User: The target is acylphosphatase, with this sequence: MKKLRLEAFIYGIVQGVGFRYFVLTNARKLGITGYVENVWDGSVHVIAEGEKENLEKLVEYLKRGPRSARVDKVTYTLSEYKGEFTDFEVY

The starting nanobody is: QLQLVESGGGLVQAGGSMRLSCAASGSVKFTIDGWHRQAPGKQRELVAAIAHEATIYDDSVKGRFTISRDNTKNTVYLQMNSLKVEDTAVYYCARRERAGGDPSEYWGQGTQVTVSS

The predicted pose of the binder on its target:
């Protein structure tokens, strides 16, 4: 199975609504490593590594978010896997 | 414990250039680095940030300002070109620690940039 790296930004009403915890729990279920953090422009930023199919599932979770969020836009890129992370963290 | 050392700034004529620097003491690693500014009577606003491999710019500075990072010196820079009077503000470096849990966010003391016409 092919491993990749995902970098995503999530825009909308996405901070202070449990978004980072939502990402953490789903990433761990999917065996994805990396981290999630709030950005000073109001967005949420995700770096993730794992199998391509699972990263694609994570993107679908990002587009929805937890019930209290409103996701207006997700931008993301896929690139070469680097093996940078051993766990998934919230920053 | 951790100290951010800001340098650069001062007075410059419109159309000029200036570079701000923000060095961190020790070996602390960061997840996001940025520059904010606060003009007189205004709220502090984000100017530019580096989030891992991505850069983020306020629309008012796109094409004129460039944020960069030198990890060997643990320093983040803001190159400001084609400066306008409207860029006059106190500029603050902000850096979020790469540590689990609730990571600390560090802010510099602020550096005055004054652009004269």
């Amino acid at each position: 199975m092919k491993k990749l790296r995902l970098e995503a930004f999530i825009y909308g009403i996405v901070q202070g609504v449990g978004f980072r915890y939502f990402v953490l729990t789903n990433a761990r279920k999917l065996g994805i490593t990396g981290y999630v953090e709030n950005v000073w422009d109001g967005s949420v930023h995700v770096i993730a590594e794992g199998e391509k199919e699972n990263l694609e599932k994570l993107v679908e979770y990002l587009k929805r978010g937890p019930r209290s969020a409103r996701v207006d836009k997700v931008t993301y890129t896929l690139s070469e896997y680097k093996g940078e992370f051993t766990d998934f963290e919230v920053y | 414990q951790l100290q951010l050392v800001e340098s650069g700034g001062g007075l410059v004529q419109a159309g000029g250039s200036m570079r701000l620097s923000c060095a961190a003491s020790g070996s602390v690693k960061f997840t996001i680095d940025g520059w904010h500014r606060q003009a007189p009577g205004k709220q502090r606003e984000l100017v530019a940030a580096i989030a891992h491999e991505a850069t983020i710019y306020d629309d008012s500075v796109k094409g004129r300002f460039t944020i960069s990072r030198d990890n060997t010196k643990n320093t983040v820079y803001l190159q400001m070109n084609s400066l306008k009077v409207e860029d006059t503000a106190v500029y603050y470096c902000a850096r979020r620690e790469r540590a689990g849990g609730d990571p600390s966010e560090y802010w510099g003391q602020g550096t005055q940039v004054t652009v004269s016409s």

Model: All structures and binding effects discussed here are computed predictions, not measurements.

User: Numbering each chain sequentially, what does aspartate in place of the nanobody's Gly34 do?

Model: It is predicted to diminish binding sharply. Gly34, in CDR1, just grazes the target's Trp40, and the mutant has no reliable modelled pose. There may be too little room for a charged side chain beside that ring. The starting design remains the baseline.

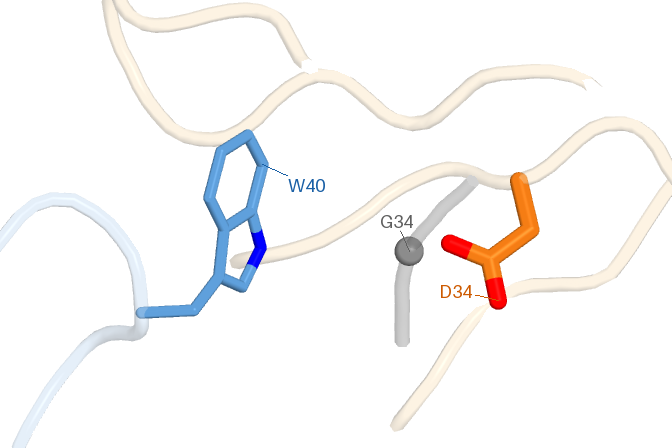
Aspartate (orange) in place of the nanobody's Gly34 (gray), with target Trp40 in blue. Here and below, any dashes link polar atoms that lie close in one sampled model; the discussion ignores those that don't recur across predictions.

User: What about leucine in place of Ala54?

Model: Predicted binding is greatly improved, and this mutant becomes the baseline. Alanine at this CDR2 position rests only against the target's Phe9. Leucine also reaches target Glu7, Ala8, Tyr76 and Thr77, and its backbone hydrogen-bonds to Glu7. Its branched, nonpolar side chain probably fills space across two strands that alanine leaves open.

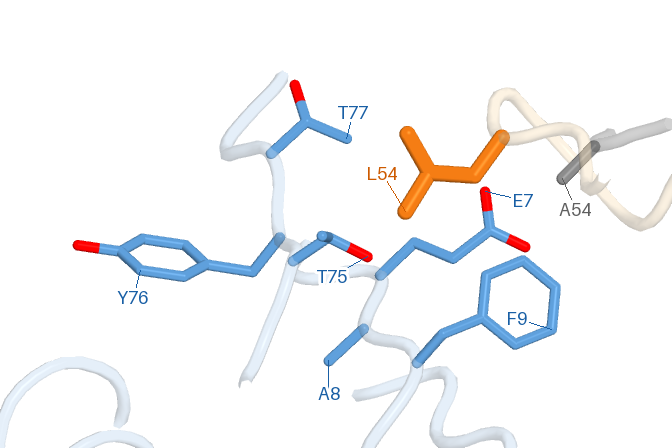
Leucine in place of Ala54, with target Glu7, Ala8, Phe9, Tyr76 and Thr77.

User: And histidine in place of that Leu54?

Model: The mutant ranks far worse, so leucine stays. Histidine keeps only the contact with target Phe9, and the backbone hydrogen bonds from binder positions 52 and 54 to target Glu7 disappear. A flat, polar ring seems a poor match for this surface.

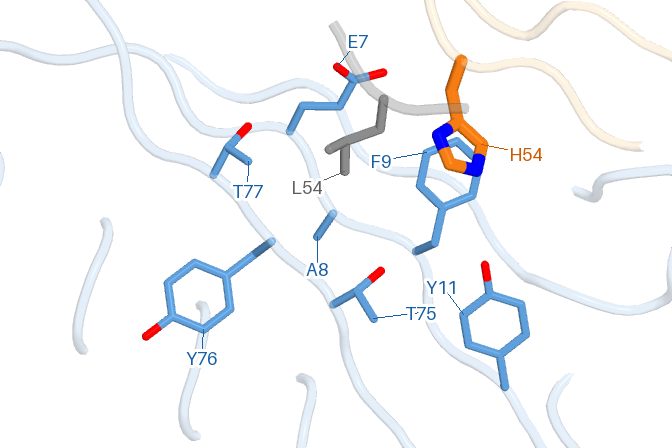
Histidine in place of Leu54, with target Glu7, Phe9, Tyr11 and Thr77.

User: Suppose there is alanine in place of Glu53 and glycine in place of Leu54?

Model: Predicted binding is much reduced, with no dependable pose. In the baseline, both CDR2 residues hydrogen-bond through their backbones to target Glu7, and Glu53 also bonds to target Ser79. Trimming both side chains may cost packing and loosen the loop, but their effects cannot be separated.

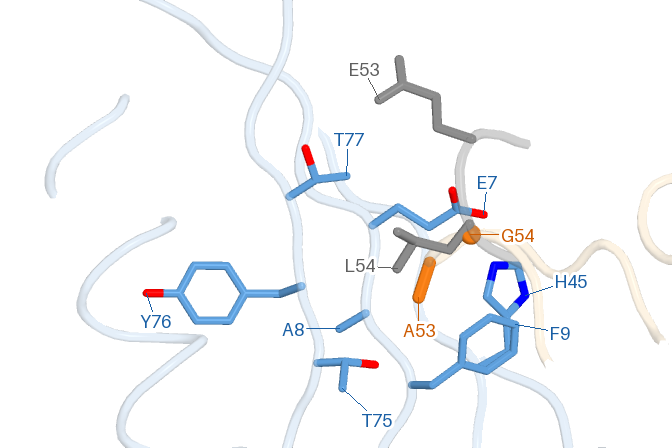
Alanine and glycine in place of Glu53 and Leu54, overlaid on the baseline pose near target Glu7, Phe9 and Thr77.

User: How does lysine in place of Arg96 fare?

Model: Predicted binding is essentially unchanged. Like arginine, lysine at this CDR3 position forms a salt bridge with target Glu37, hydrogen-bonds to the backbone of Asn38 and lies against Trp40. Either long, positive side chain appears to serve. The baseline keeps arginine.

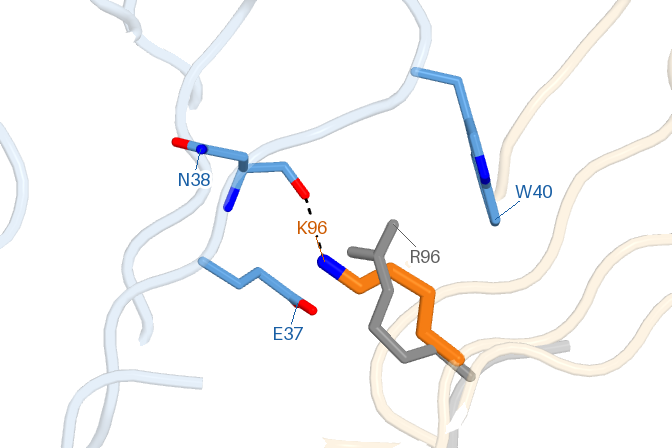
Lysine in place of Arg96, with target Glu37, Asn38 and Trp40.

User: What follows from arginine in place of His52 and tyrosine in place of Ile56?

Model: This CDR2 pair ranks far worse and cannot be placed reliably on the target. His52 normally hydrogen-bonds to target Arg5, Tyr35 and Glu7, while Ile56 leans on target Phe9. Arginine could be repelled by Arg5, or tyrosine could crowd Phe9, but neither substitution is isolated.

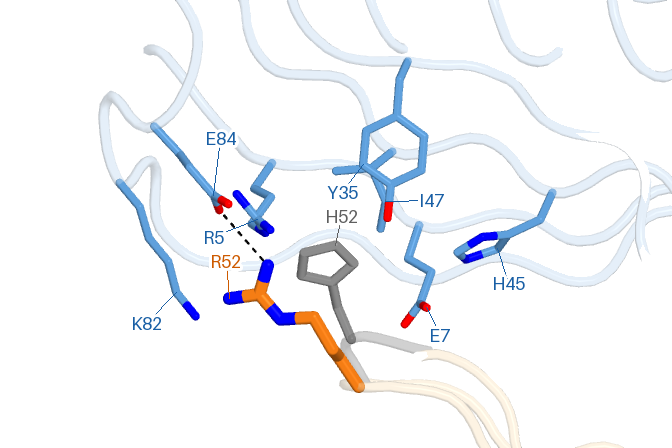
Arginine in place of His52, with target Arg5, Glu7, Tyr35 and Ile47.

User: And lysine in place of Leu54, with glutamate in place of Arg96?

Model: Together they are predicted to diminish binding severely, and no trustworthy pose emerges. Lysine brings a charge to where leucine covers target Phe9, and glutamate swaps the salt bridge with target Glu37 for a like charge. Either could be responsible.

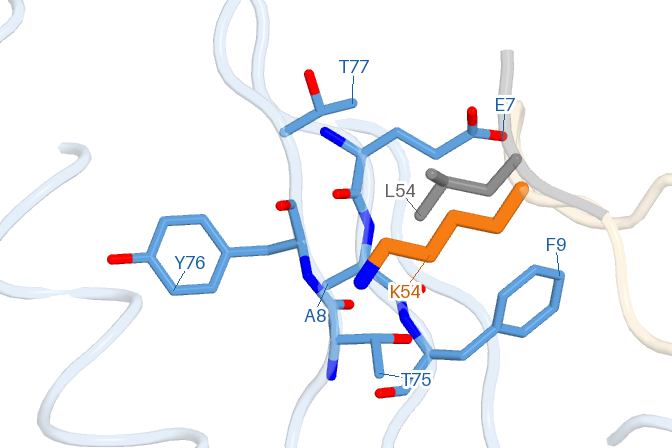
Lysine in place of Leu54, overlaid on the baseline pose near target Glu7, Phe9 and Tyr76.

User: What does leucine in place of Asp33 do?

Model: It ranks far worse. Both the old and new CDR1 residues only brush the target's Trp40, so the contacts do not explain the drop.

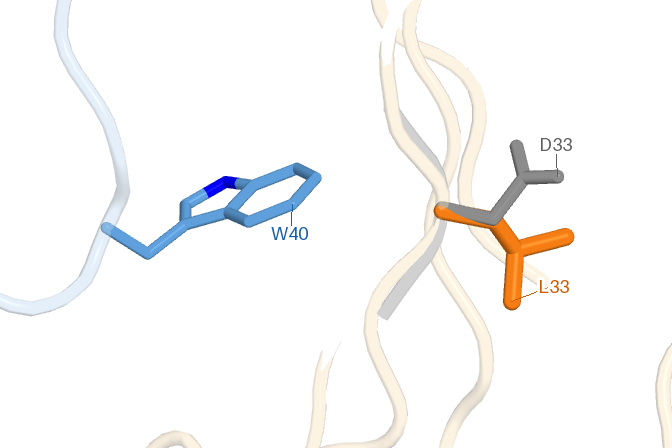
Leucine in place of Asp33, beside target Trp40.

User: How about isoleucine in place of Ala49 and tryptophan in place of Glu105?

Model: Predicted binding is reduced. In CDR2, Ala49 skims target Trp40, whereas isoleucine meets Phe9. In CDR3, tryptophan lies against target Val39 and Trp40 but lacks glutamate's hydrogen bond to Trp40. The binder's Thr31 also loses target Tyr35, Glu37 and Tyr91. The added nonpolar contact may not repay these losses.

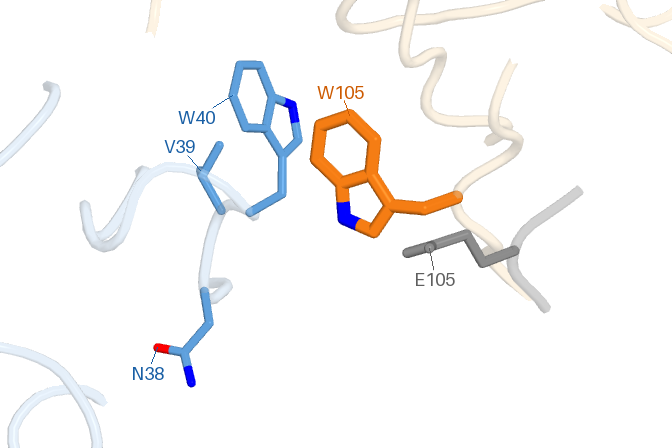
Tryptophan in place of Glu105, with target Asn38, Val39 and Trp40.

User: What happens with isoleucine in place of Asp33?

Model: Predicted binding is greatly reduced. Contact with target Trp40 stays marginal, though the binder's Arg98 loses packing against target Glu84 and Phe85. Since leucine fares similarly, aspartate may help shape the nanobody's own loops, which the target contacts cannot confirm.

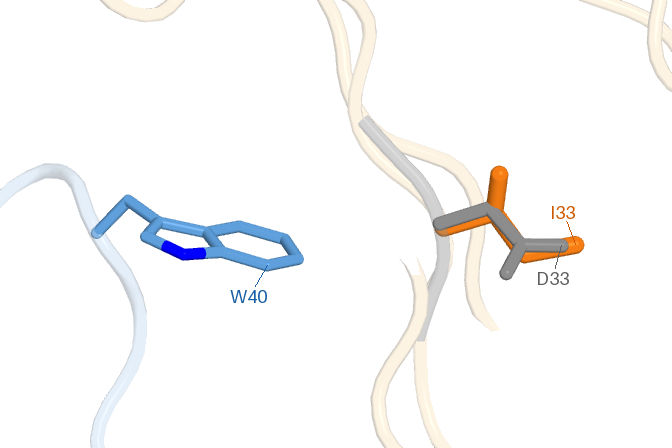
Isoleucine in place of Asp33, beside target Trp40.

User: What about tyrosine in place of Leu54 and valine in place of Gly100?

Model: The combination is predicted to diminish binding markedly. Tyrosine stays on target Phe9 but meets Val39 and His45 instead of Glu7, Ala8, Tyr76 and Thr77. In CDR3, valine presses on target Glu89 and Tyr91, where glycine makes almost no contact. The binder's Thr31 loses its hydrogen bond to target Glu37. The large ring may not fit leucine's site, although valine could share the blame.

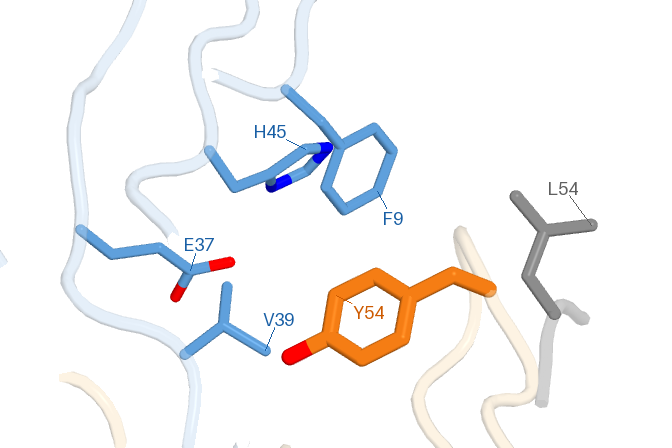
Tyrosine in place of Leu54, with the baseline overlaid on the mutant's pose near target Phe9, Glu37, Val39 and His45.

User: And asparagine in place of Thr31, plus glycine in place of Ala51?

Model: That mutant ranks far worse, and its pose shifts. Thr31, in CDR1, touches target Tyr35 and Tyr91 and hydrogen-bonds to Glu37, while asparagine hardly reaches Tyr91. Glycine gives up the contact that Ala51, in CDR2, makes with target His45. Either original residue may help seat the nanobody.

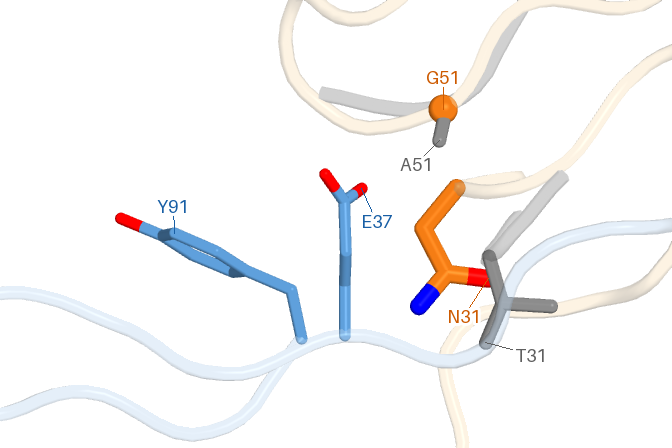
Asparagine and glycine in place of Thr31 and Ala51, with the baseline overlaid on the mutant's pose near target Glu37 and Tyr91.

User: How do leucine in place of Ile32 and serine in place of Thr55 fare?

Model: They are predicted to boost binding, and both join Leu54 in the baseline. Ile32, in CDR1, touches target Phe9, Glu37, Val39 and Trp40, but leucine keeps only Trp40. Thr55, in CDR2, grazes target Phe9, and serine has no consistent partner. Elsewhere, the binder's Ala51 gains target Phe9 and its Glu53 forms a salt bridge with target Arg5, while its Thr31 loses packing and the hydrogen bond to target Glu37. CDR2 may settle more favorably, but neither substitution can be credited alone.

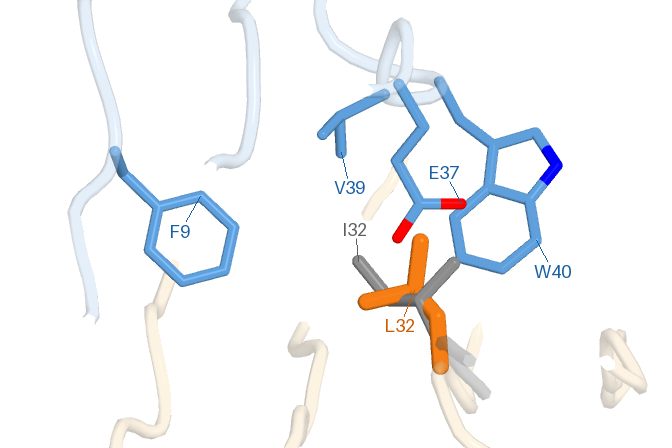
Leucine in place of Ile32, with target Phe9, Glu37, Val39 and Trp40.

User: What does tyrosine in place of His52 do?

Model: It ranks about level with the baseline, which keeps histidine. Tyrosine retains the backbone bond to target Glu7 and the contact with Ile47. It trades hydrogen bonds to target Arg5 and Tyr35 for packing, touches Phe85 and hydrogen-bonds to Glu84. The binder's Glu53, however, loses its salt bridges with target Arg5 and Lys82, so gains and losses plausibly cancel.

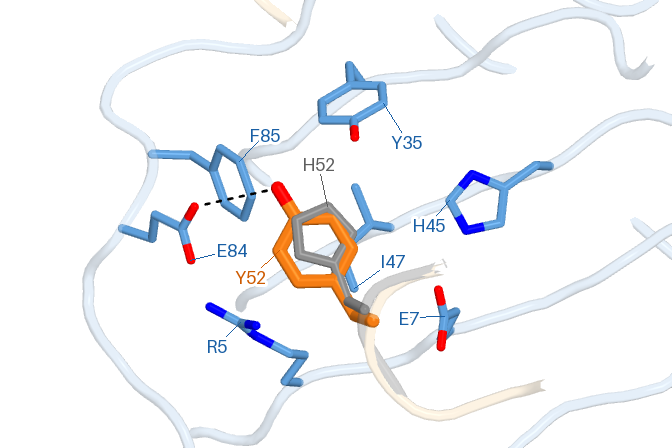
Tyrosine in place of His52, with target Arg5, Tyr35, Ile47, Glu84 and Phe85.

User: And histidine in place of Leu54 on this baseline?

Model: Predicted binding is again sharply reduced. Here histidine touches target Phe9 and hydrogen-bonds to Glu7 and Thr77, but it lacks leucine's backbone bond to Glu7 and its packing against Thr75 and Tyr76. The new polar bonds apparently cannot replace that fit.

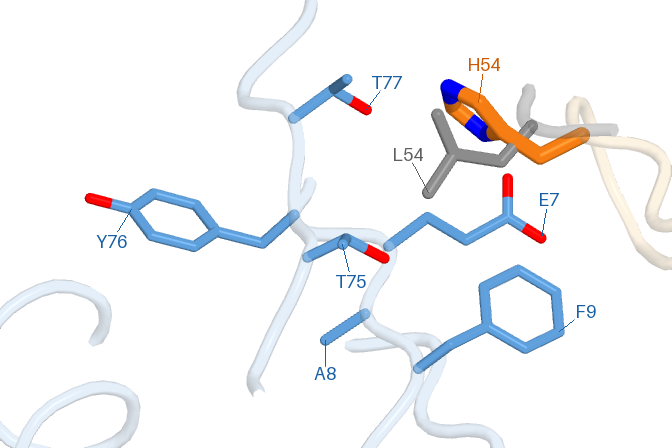
Histidine in place of Leu54, with target Glu7, Phe9, Thr75, Tyr76 and Thr77.

User: What happens with isoleucine in place of Arg96?

Model: The mutant ranks worse. Isoleucine still lies against target Trp40, but the salt bridge with Glu37 and the hydrogen bond to the Asn38 backbone are gone. Given that lysine is tolerated, a positive group with enough reach seems to be what matters.

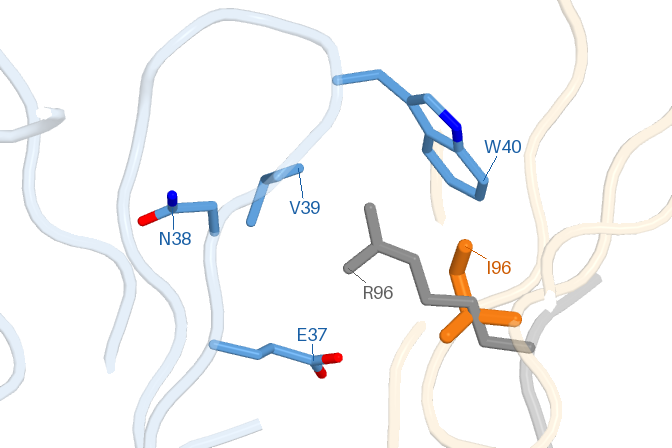
Isoleucine in place of Arg96, with target Glu37, Asn38, Val39 and Trp40.

User: Suppose there is histidine in place of Leu32 and arginine in place of Gly101?

Model: Predicted binding is heavily reduced, and the pose becomes uncertain. Histidine puts a polar ring where leucine rests on target Trp40. Gly101 scarcely meets target Tyr91, but a bulky arginine might distort CDR3. The two effects cannot be told apart.

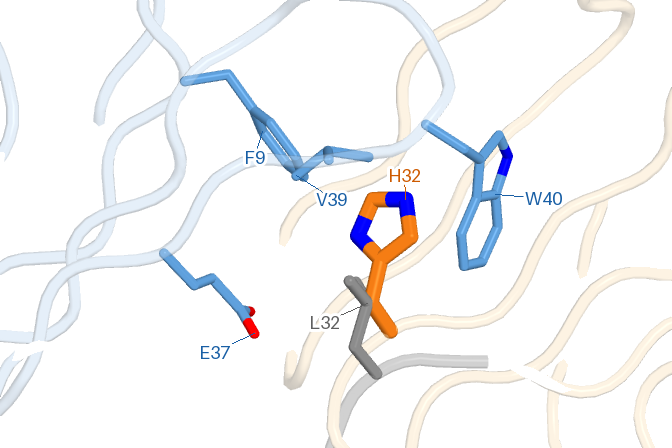
Histidine in place of Leu32, with target Phe9, Glu37, Val39 and Trp40.

User: How about alanine in place of Leu54 and valine in place of Glu105?

Model: This pair ranks far worse. Alanine holds only target Phe9, and binder positions 52 and 54 lose their backbone bonds to target Glu7. Valine touches target Trp40 without glutamate's hydrogen bond. The earlier comparison of alanine and leucine suggests position 54 accounts for much of the loss, though valine may add to it.

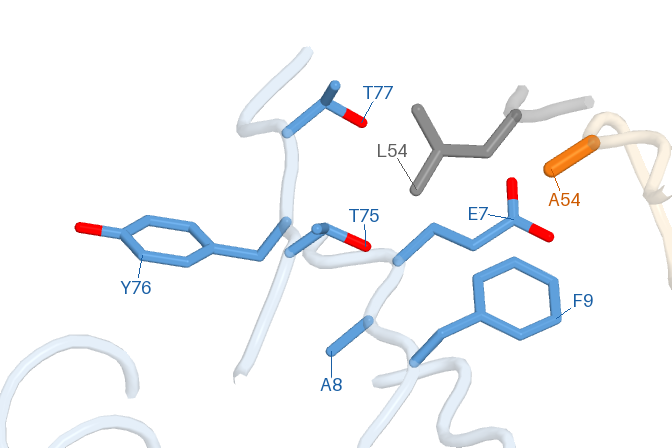
Alanine in place of Leu54, with target Glu7, Phe9, Thr75, Tyr76 and Thr77.

User: And tyrosine in place of Ala51?

Model: It is predicted to diminish binding steeply, leaving no convincing pose. Alanine's methyl group sits against target Phe9 and His45, where an aromatic ring probably has no room.

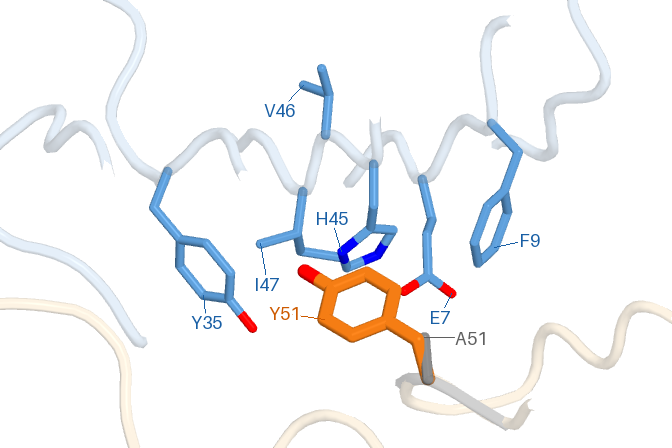
Tyrosine in place of Ala51, overlaid on the baseline pose near target Glu7, Phe9, His45 and Ile47.

User: Which design ranks best overall?

Model: The one with leucine in place of Ala54, leucine in place of Ile32 and serine in place of Thr55. It ranks far better than the start, and its interface is predicted with confidence.

Its sequence is: QLQLVESGGGLVQAGGSMRLSCAASGSVKFTLDGWHRQAPGKQRELVAAIAHELSIYDDSVKGRFTISRDNTKNTVYLQMNSLKVEDTAVYYCARRERAGGDPSEYWGQGTQVTVSS

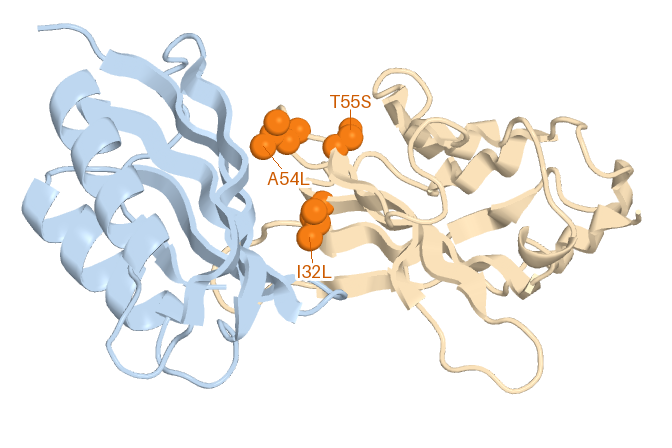
The final complex, with the target pale blue, the nanobody pale orange and the side chains that differ from the start as orange spheres.

User: What does this target want from a binder?

Model: The predictions favor a CDR2 that lies along the target's strands, with binder positions 52 to 54 making backbone hydrogen bonds to target Glu7. Leucine at 54 is the clearest preference, spanning target Phe9 and Thr75 to Tyr76 and Thr77. Nearby, they favor a small alanine at 51, histidine or tyrosine at 52, and Glu53 paired with target Arg5 and Lys82.

Target Trp40 anchors a second patch, surrounded by the binder's Leu32, His36, Ala94, Arg96 and Glu105. Position 96 does best with arginine or lysine facing target Glu37. The binder's Arg98 also pairs with target Glu84 and Glu89, though no mutant tests it.

The predictions argue against alanine or histidine at binder position 54, a large ring at 51, aspartate at 34, leucine or isoleucine in place of Asp33, and loss of the positive charge at 96.